The target is a *Nitrosomonas* protein containing an N-acyl amino acid synthase FeeM catalytic core domain: MLNINESFQKYTSNSNPTLFNTSFDSLDNTSEKQAYHLNRNGYSIHIVNSLKHRIKANTLIKRMYASRGYQTKNATIFPSTPDQITFATFVGEIIIGTVTLKKDSTNGLLADELYGEEINLFRKNGRKVCELSKFALDPQYTSKEMITSLFQVTFLYARNVLNATDFFCEVNPRHSGFHKHVFGFQASGEMRTCPRVNAPAILLHLELDHYATKHASALANINVS

The starting minibinder: MEYTEEDYKFVDRLIEIAKKLAKLEPDSNDEIEFDDDEEMTEAMLDLMIELYLKKFGDPGEIY

The predicted pose of the binder on its target:
């Protein structure tokens, strides 16, 4: 089985494809969509581009935040901005998982409101930070394989397109254990009240090269059977 | 299936990971330590996710 980049590439015999095929700056919207379109038996993962699908993604996000008692006023992927991409997991026309990836910019990250000082230490050291937000999974469809696939697609985009070196995210402390122990996130900011959801948050951090080192062989070997 | 030396090391590591995950509290700052060059195999990752989902429920949301 091919990884996402290899599925849309035929450049095993062409000397230039790795640079341009792992950089999506030069791709049109259709090519970018296909390059980060992972198909699996029973679901697919790709960028949420249409208004219809953006509404469905937003509905899932608000529903899952509400199920936890988080304020939903700011639980939205609208309006579209050039610094944010939302990935979703699709079963037909149903969206069962989301995650939004935000590129750092002069407008900063959402987490800068509470954790700007902590995040700025990484910026000062030349790190190219980016942010995960609005991660939501329909518990009816959650599976080990789907969770991993959604994270992997998002990771590859962040590393290959954004040239990011680090993820930041804010989570309720009660959810931090999964992200810390499964994906290797580490706590990087003290508990503070997040005004966007009116609930406690901590800052989590992940170095992308560390993740890549720990998961590269397992991911590559999983697809060979 | 026959076991090799690497298979024995893999099983021992898997058991070690399972024991550590079984003892974790949701709020713990404790981590499962890995060598810098240690890779996370599919079986290790599957076990970690399965134990976590069983023990703690779904992964929750990122704000």
């Amino acid at each position: 089985m091919l990884n996402i980049n290899e599925s849309f590439q035929k450049y095993t015999s062409n000397s230039n494809p790795t640079l341009f095929n792992t950089s999506f700056d030069s791709l049109d919207n259709t090519s970018e969509k296909q390059a980060y379109h992972l198909n699996r038996n029973g679901y697919s993962i790709h960028i949420v581009n249409s208004l219809k699908h953006r509404i469905k993604a937003n509905t899932l996000i608000k529903r899952m935040y509400a199920s936890r008692g988080y304020q939903t006023k700011n639980a939205t992927i609208f309006p579209s901005t050039p610094d944010q991409i939302t990935f979703a997991t699709f079963v037909g026309e149903i969206i069962i998982g989301t995650v939004t990836l935000k590129k750092d910019s002069t407008n900063g990250l959402l987490a800068d409101e509470l954790y700007g000082e902590e995040i700025n230490l990484f910026r000062k050291n030349g790190r190219k930070v980016c942010e995960l937000s609005k991660f939501a999974l329909d518990p009816q469809y959650t599976s080990k394989e789907m969770i991993t696939s959604l994270f992997q697609v998002t990771f590859l985009y962040a590393r290959n397109v954004l040239n990011a070196t680090d993820f930041f995210c804010e989570v309720n402390p009660r959810h931090s254990g999964f992200h810390k122990h499964v994906f290797g996130f580490q706590a990087s900011g003290e508990m503070r009240t997040c005004p966007r959801v009116n609930a406690p948050a901590i800052l989590l951090h992940l170095e992308l090269d560390h993740y890549a080192t720990k998961h590269a062989s397992a991911l590559a070997n999983i697809n060979v059977s | 299936m026959e076991y090799t030396e690497e298979d024995y090391k893999f099983v021992d590591r898997l058991i070690e990971i399972a024991k550590k995950l079984a003892k974790l509290e949701p709020d713990s700052n404790d981590e499962i330590e890995f060598d810098d060059d240690e890779e996370m195999t599919e079986a290790m990752l599957d076990l970690m996710i399965e134990l976590y989902l069983k023990k703690f429920g779904d992964p929750g949301e990122i704000y």

The binder ends at residue 63, so any higher number belongs to the target. Its tail, Ile62 and Tyr63, pairs with target strands at Lys134, Phe135 and Glu170, while its second helix lies against Lys144, Phe178, His181 and Val182. All structures and binding effects here are computed, not measured. Each design modifies the best so far, the reference.

## Design 1

Glu61 forms a salt bridge with target Arg68, and Leu53 grazes Ile147. What do aspartate in place of Glu61 and arginine in place of Leu53 do to predicted binding?

They weaken it. No reliable pose emerges, so we can only speculate that the shorter acid reaches Arg68 poorly. The start remains the reference.

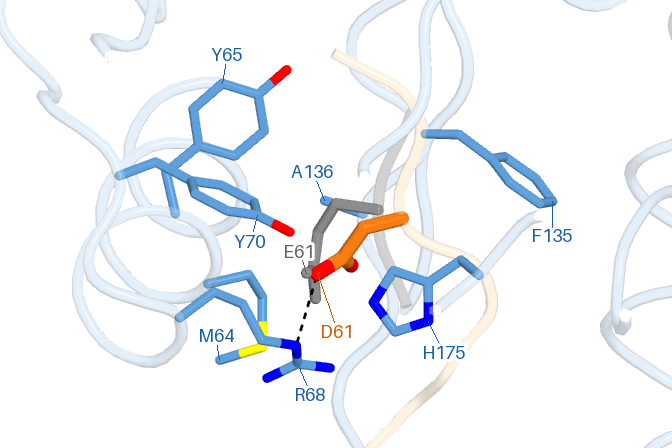
Aspartate (orange) in place of Glu61 (gray), with target residues including Met64, Tyr65 and Arg68 in blue. Dashes in these pictures mark polar contacts in a single prediction; some don't hold up in repeat predictions, and the text doesn't count them.

## Design 2

Pro59 rests against target Leu137, Ile147 and Phe178; Glu42 brushes Ala218. With lysine in place of Pro59 and valine in place of Glu42, has predicted binding improved?

No, it has declined sharply. The pose is uncertain, but a charge among those hydrophobic residues is plausibly costly.

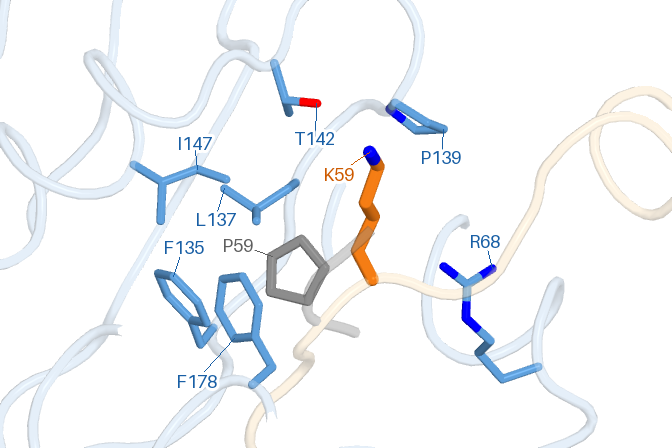
Lysine in place of Pro59, with target Leu137, Ile147 and Phe178.

## Design 3

Pro59 has those same neighbors, while Tyr63 nestles among target Tyr70, Val171 and Val197 and hydrogen-bonds to Asn172 and Pro200's backbone. Would alanine in place of Pro59, with phenylalanine in place of Tyr63, be preferred?

Yes, it is predicted to bind better and becomes the reference. The pose shifts: Ala59 touches Phe178, and binder Ser28 and Asn29 gain hydrogen bonds to Arg174 and Asn172. Phe63 keeps the ring's packing but loses the hydroxyl's bonds. Neither change can be credited alone.

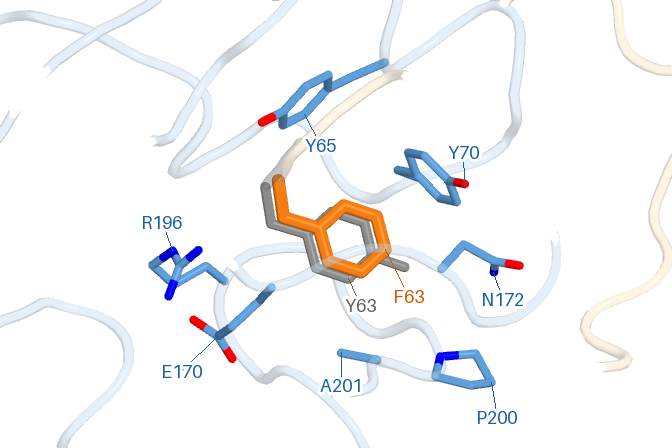
Phenylalanine in place of Tyr63, with target Tyr70, Asn172 and Pro200.

## Design 4

Leu21, in the first helix, has no lasting target contact; Phe63 fills the pocket beside Tyr70. What do asparagine in place of Leu21 and tyrosine in place of Phe63 do to predicted binding?

They strengthen it greatly, and both are kept. Tyr63 regains its hydrogen bonds and Asn21 meets target Pro173. Binder Ala22, Leu24 and Pro26 settle onto Arg174, Met191 and Thr193 as the Ser28 and Asn29 bonds disappear. Both the hydroxyl and the new packing may contribute.

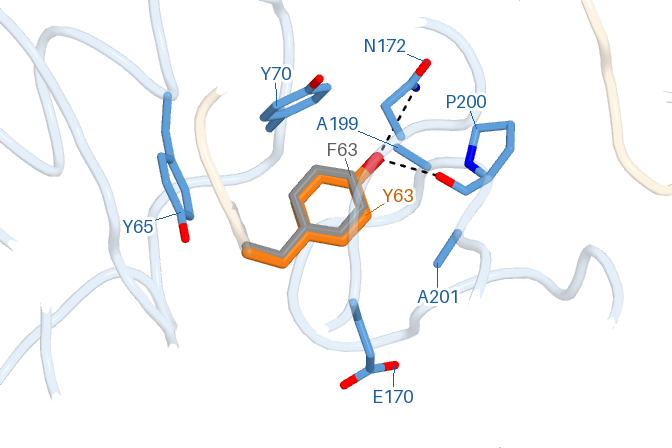
Tyrosine in place of Phe63, with target Tyr70, Asn172 and Pro200.

## Design 5

Asn21 touches target Pro173, and Glu38 skims His181. With leucine in place of Asn21 and valine in place of Glu38, has predicted binding improved?

No, it has declined. Neither newcomer holds a contact, and the Ser28 and Asn29 bonds return while Ala22, Leu24 and Pro26 lose their packing. Tyr63 is still present, suggesting that position 21 governs this rearrangement.

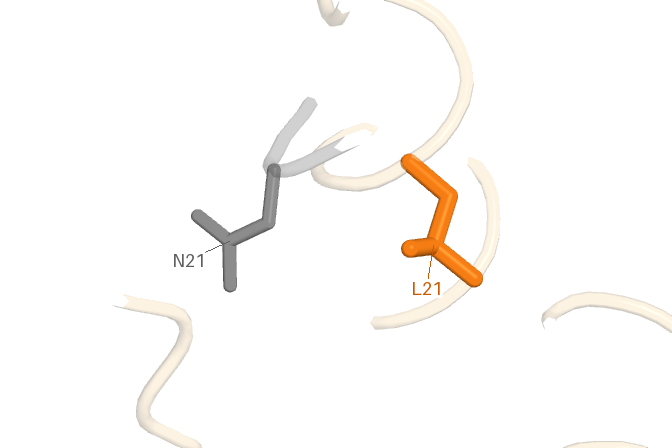
Leucine in place of Asn21, with the old binder laid onto the new pose.

## Design 6

Loop residue Asp35 forms a salt bridge with target Lys180 and hydrogen-bonds to His181; Phe56 leans on Arg174. Would glutamate in place of Asp35, with isoleucine in place of Phe56, be preferred?

No, the reference is predicted to bind far better. Glu35 loses its partners and Ile56 scarcely reaches Arg174. The charge is unchanged, so length and shape probably matter.

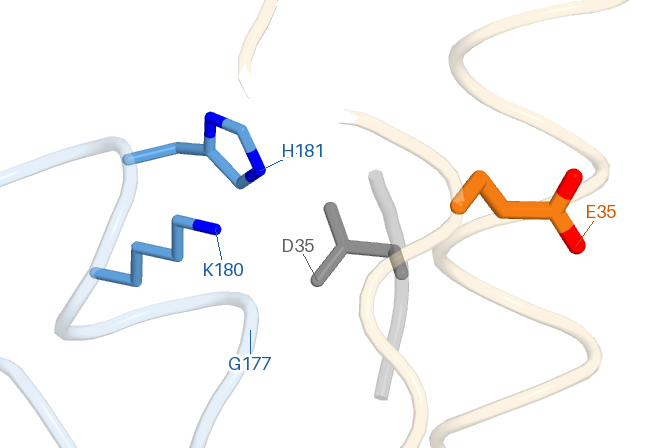
Glutamate in place of Asp35, with target Gly177, Lys180 and His181.

## Design 7

Asp30 grazes target Met191, and Met40 lies against His181. What do glycine in place of Asp30 and leucine in place of Met40 do to predicted binding?

They weaken it greatly. Glycine may loosen the loop, but there is no dependable pose to explain the loss.

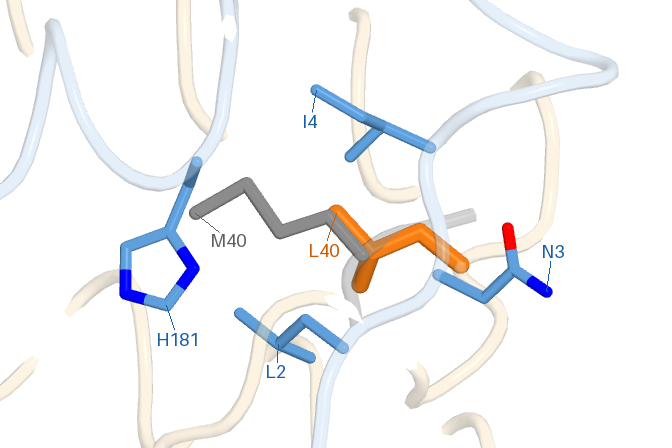
Leucine in place of Met40, with target Leu2, Asn3, Ile4 and His181.

## Design 8

Recall that Asn21 meets target Pro173 and Glu38 skims His181. With histidine in place of Asn21 and glycine in place of Glu38, has predicted binding improved?

No, it has fallen steeply. The pose shifts, and although Gly38's backbone bonds to Lys214, the packing at binder positions 21, 22, 24 and 26 is lost. Like leucine, histidine may be too bulky for that arrangement.

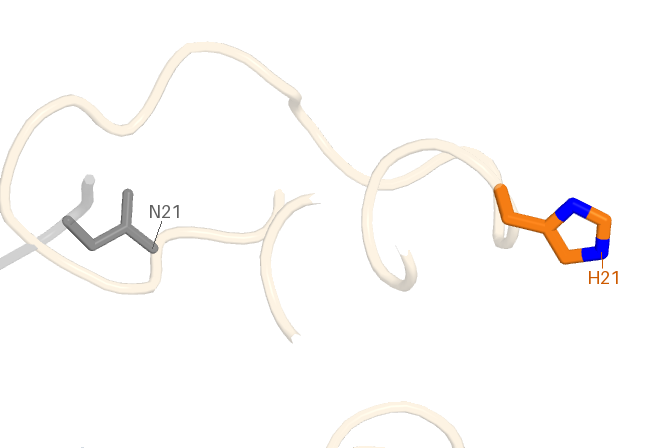
Histidine in place of Asn21, with the old binder laid onto the new pose.

## Design 9

Ile32 contacts target Pro173 and Ile202; Tyr63 occupies its pocket by Tyr70. Would threonine in place of Ile32, with asparagine in place of Tyr63, be preferred?

No, the reference is expected to bind far better. The variant cannot be placed reliably; both smaller, polar side chains probably sacrifice hydrophobic packing.

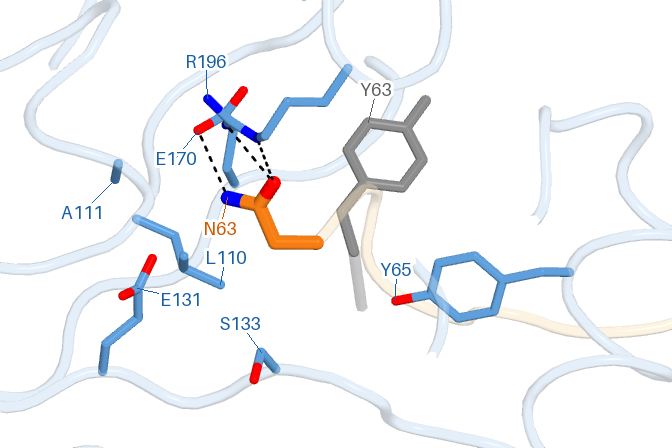
Asparagine in place of Tyr63, with target Tyr65, Glu170 and Arg196.

## Design 10

Ala22 sits against target Arg174, and Leu45, in the second helix, against His181 and Val182. What does lysine in place of both Ala22 and Leu45 do to predicted binding?

It weakens it greatly. Lys22 holds no contact, and Lys45 only brushes His181. Positive charge likely suits neither an arginine neighbor nor a hydrophobic patch.

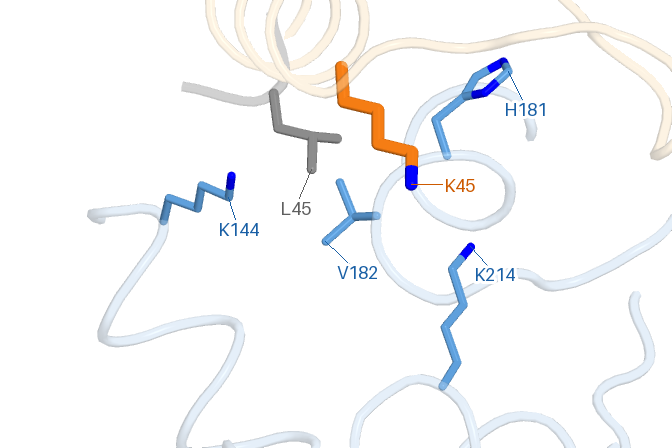
Lysine in place of Leu45, with target Lys144, His181 and Val182.

## Design 11

Asp35 pairs with target Lys180, and Glu61 with Arg68 and Arg174. With asparagine in place of Asp35 and alanine in place of Glu61, has predicted binding improved?

No, it has declined sharply. Asn35 keeps only a backbone bond to Lys180, and Ala61 makes glancing contacts. The lost salt bridges are the likely cause, though we cannot apportion it.

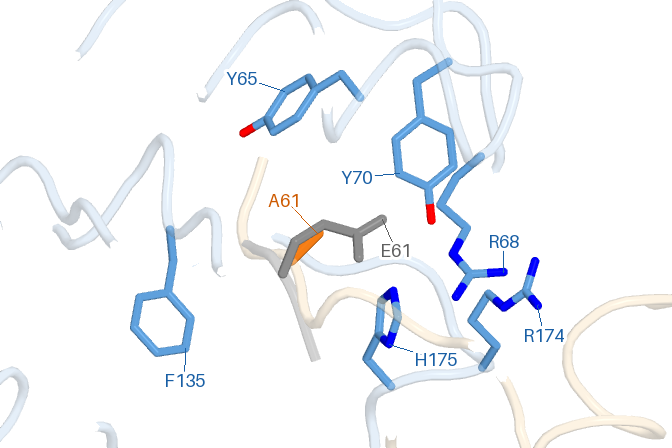
Alanine in place of Glu61, with target Arg68, Tyr70 and Arg174.

## Design 12

Ala18 just reaches target Arg174; Tyr63 packs beside Tyr70 and bonds to Asn172. Would leucine in place of Ala18, with isoleucine in place of Tyr63, be preferred?

No, the reference is predicted to bind far better. The pose is unresolved, but alongside the phenylalanine and asparagine designs, this suggests the pocket needs an aromatic ring.

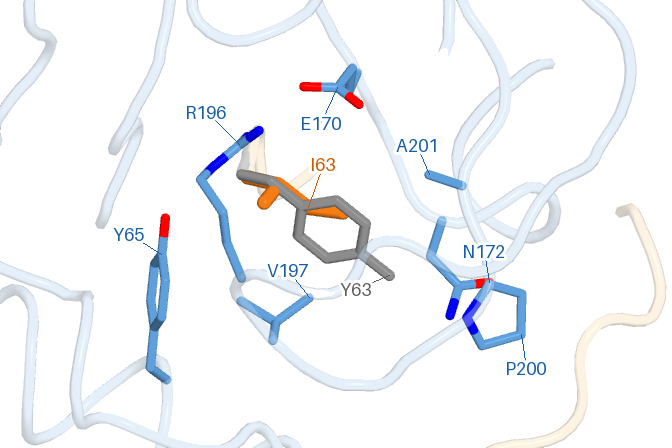
Isoleucine in place of Tyr63, with target Asn172, Val197 and Pro200.

## Design 13

Leu53 touches target Pro139 and Thr142, while Gly60's backbone bonds to His179. What do histidine in place of Leu53 and lysine in place of Gly60 do to predicted binding?

They weaken it greatly, leaving no trustworthy pose. Position 60 may lack room for a side chain, and histidine, like arginine earlier, may be too polar at 53.

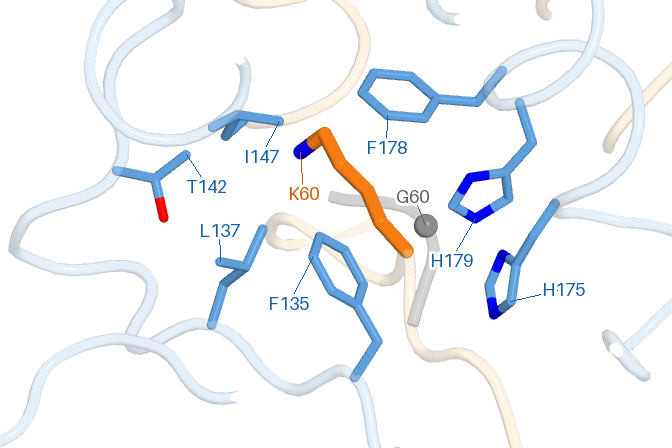
Lysine in place of Gly60, with target Phe135, Phe178 and His179.

## Design 14

Met48, in the second helix, rests on target Phe178; Gly57's backbone bonds to Arg68. With tyrosine in place of Met48 and glutamate in place of Gly57, has predicted binding improved?

Yes, it has, and this becomes the reference. Tyr48 lies against Phe178 and His181 and hydrogen-bonds to the backbones of Gly177 and Phe178. Glu57 keeps the Arg68 bond. Tyrosine's contacts may outweigh some lost loop contacts with Lys180, though the added negative charge could also help.

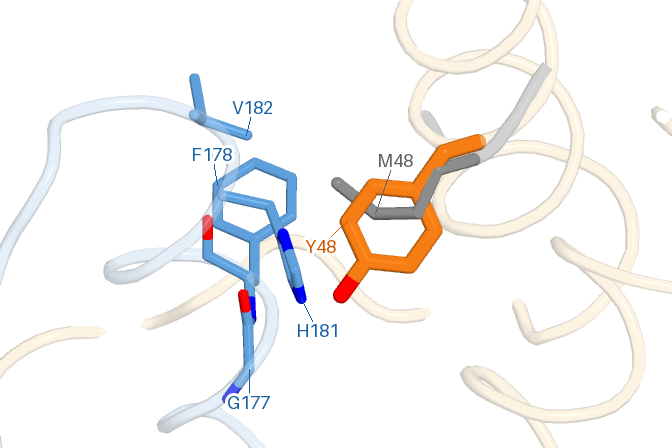
Tyrosine in place of Met48, with target Gly177, Phe178 and His181.

## Design 15

Asn21 still meets target Pro173, and Met40 touches His181. Would leucine in place of Asn21, with proline in place of Met40, be preferred?

No, the reference is predicted to bind far better. Both contacts vanish, the pose shifts, and the Ser28 and Asn29 bonds reappear. This again implicates Leu21, while proline may also distort the loop.

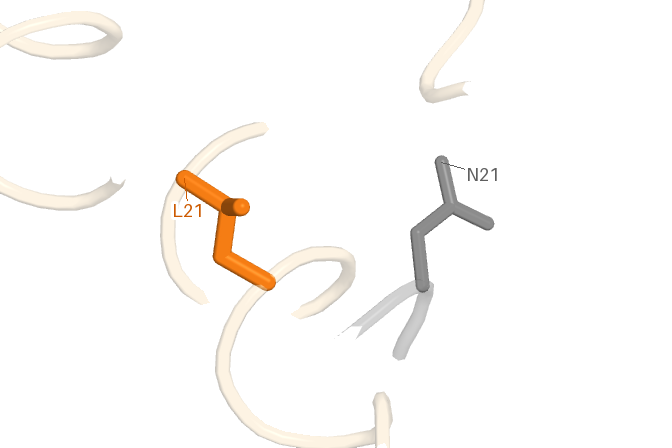
Leucine in place of Asn21, with the old binder laid onto the new pose.

## Design 16

Ala22 contacts target Arg174; Ile62 sits among Leu132, Phe135, Cys169 and Val171. What do glutamine in place of Ala22 and tyrosine in place of Ile62 do to predicted binding?

They weaken it. Both positions keep their contacts and Tyr62 adds Val99, but binder Glu61 loses packing against Met64 and Arg68. The larger ring may nudge the tail, though the contacts give no clear explanation.

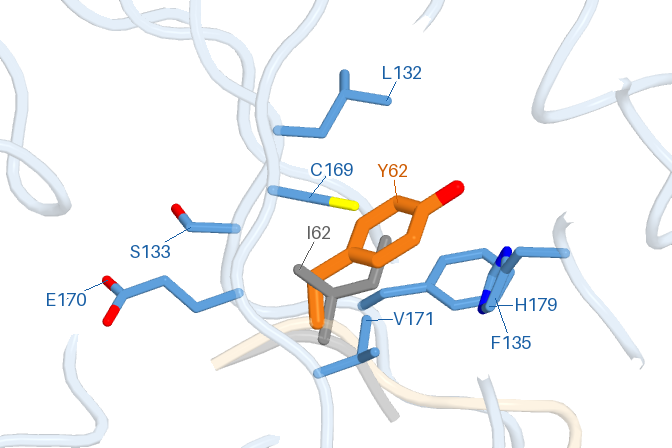
Tyrosine in place of Ile62, with target Leu132, Phe135 and Val171.

## What does this target want?

Design 14 is the best overall. Carrying Asn21, Tyr48, Glu57 and Ala59, it has a confidently modelled interface and is predicted to bind far better than the start: MEYTEEDYKFVDRLIEIAKKNAKLEPDSNDEIEFDDDEEMTEAMLDLYIELYLKKFEDAGEIY

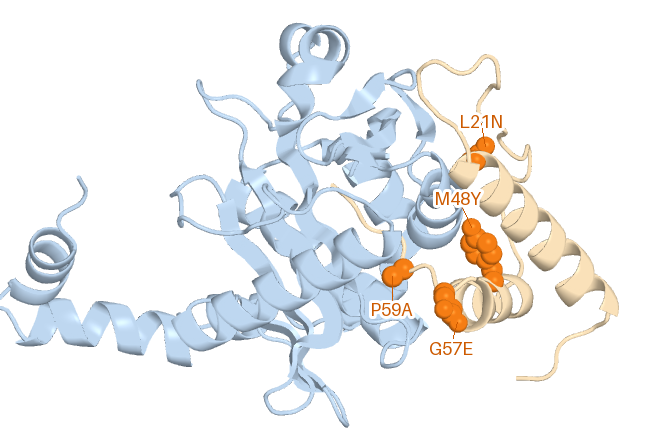
The final complex, with the target pale blue, the binder pale orange, and side chains that differ from the start as orange spheres.

Because changes come in pairs, preferences at single positions are inferences. The predictions favor a tail that pairs with the target's strands, with glycine at 60, isoleucine at 62 and an aromatic ring at 63, probably best as tyrosine. They favor acids of suitable reach: Asp35 for target Lys180 and Glu61 for Arg68. Compact Asn21 and Ala22 suit Pro173 and Arg174, while Leu45, Tyr48 and Leu53 supply the second helix's packing, supported by Ile32 and Met40 in the loop.

The predictions argue against lysine at 22, 45, 59 or 60, bulkier residues at 21 or 62, removing the ring at 63, and resizing or neutralizing the acids at 35 and 61.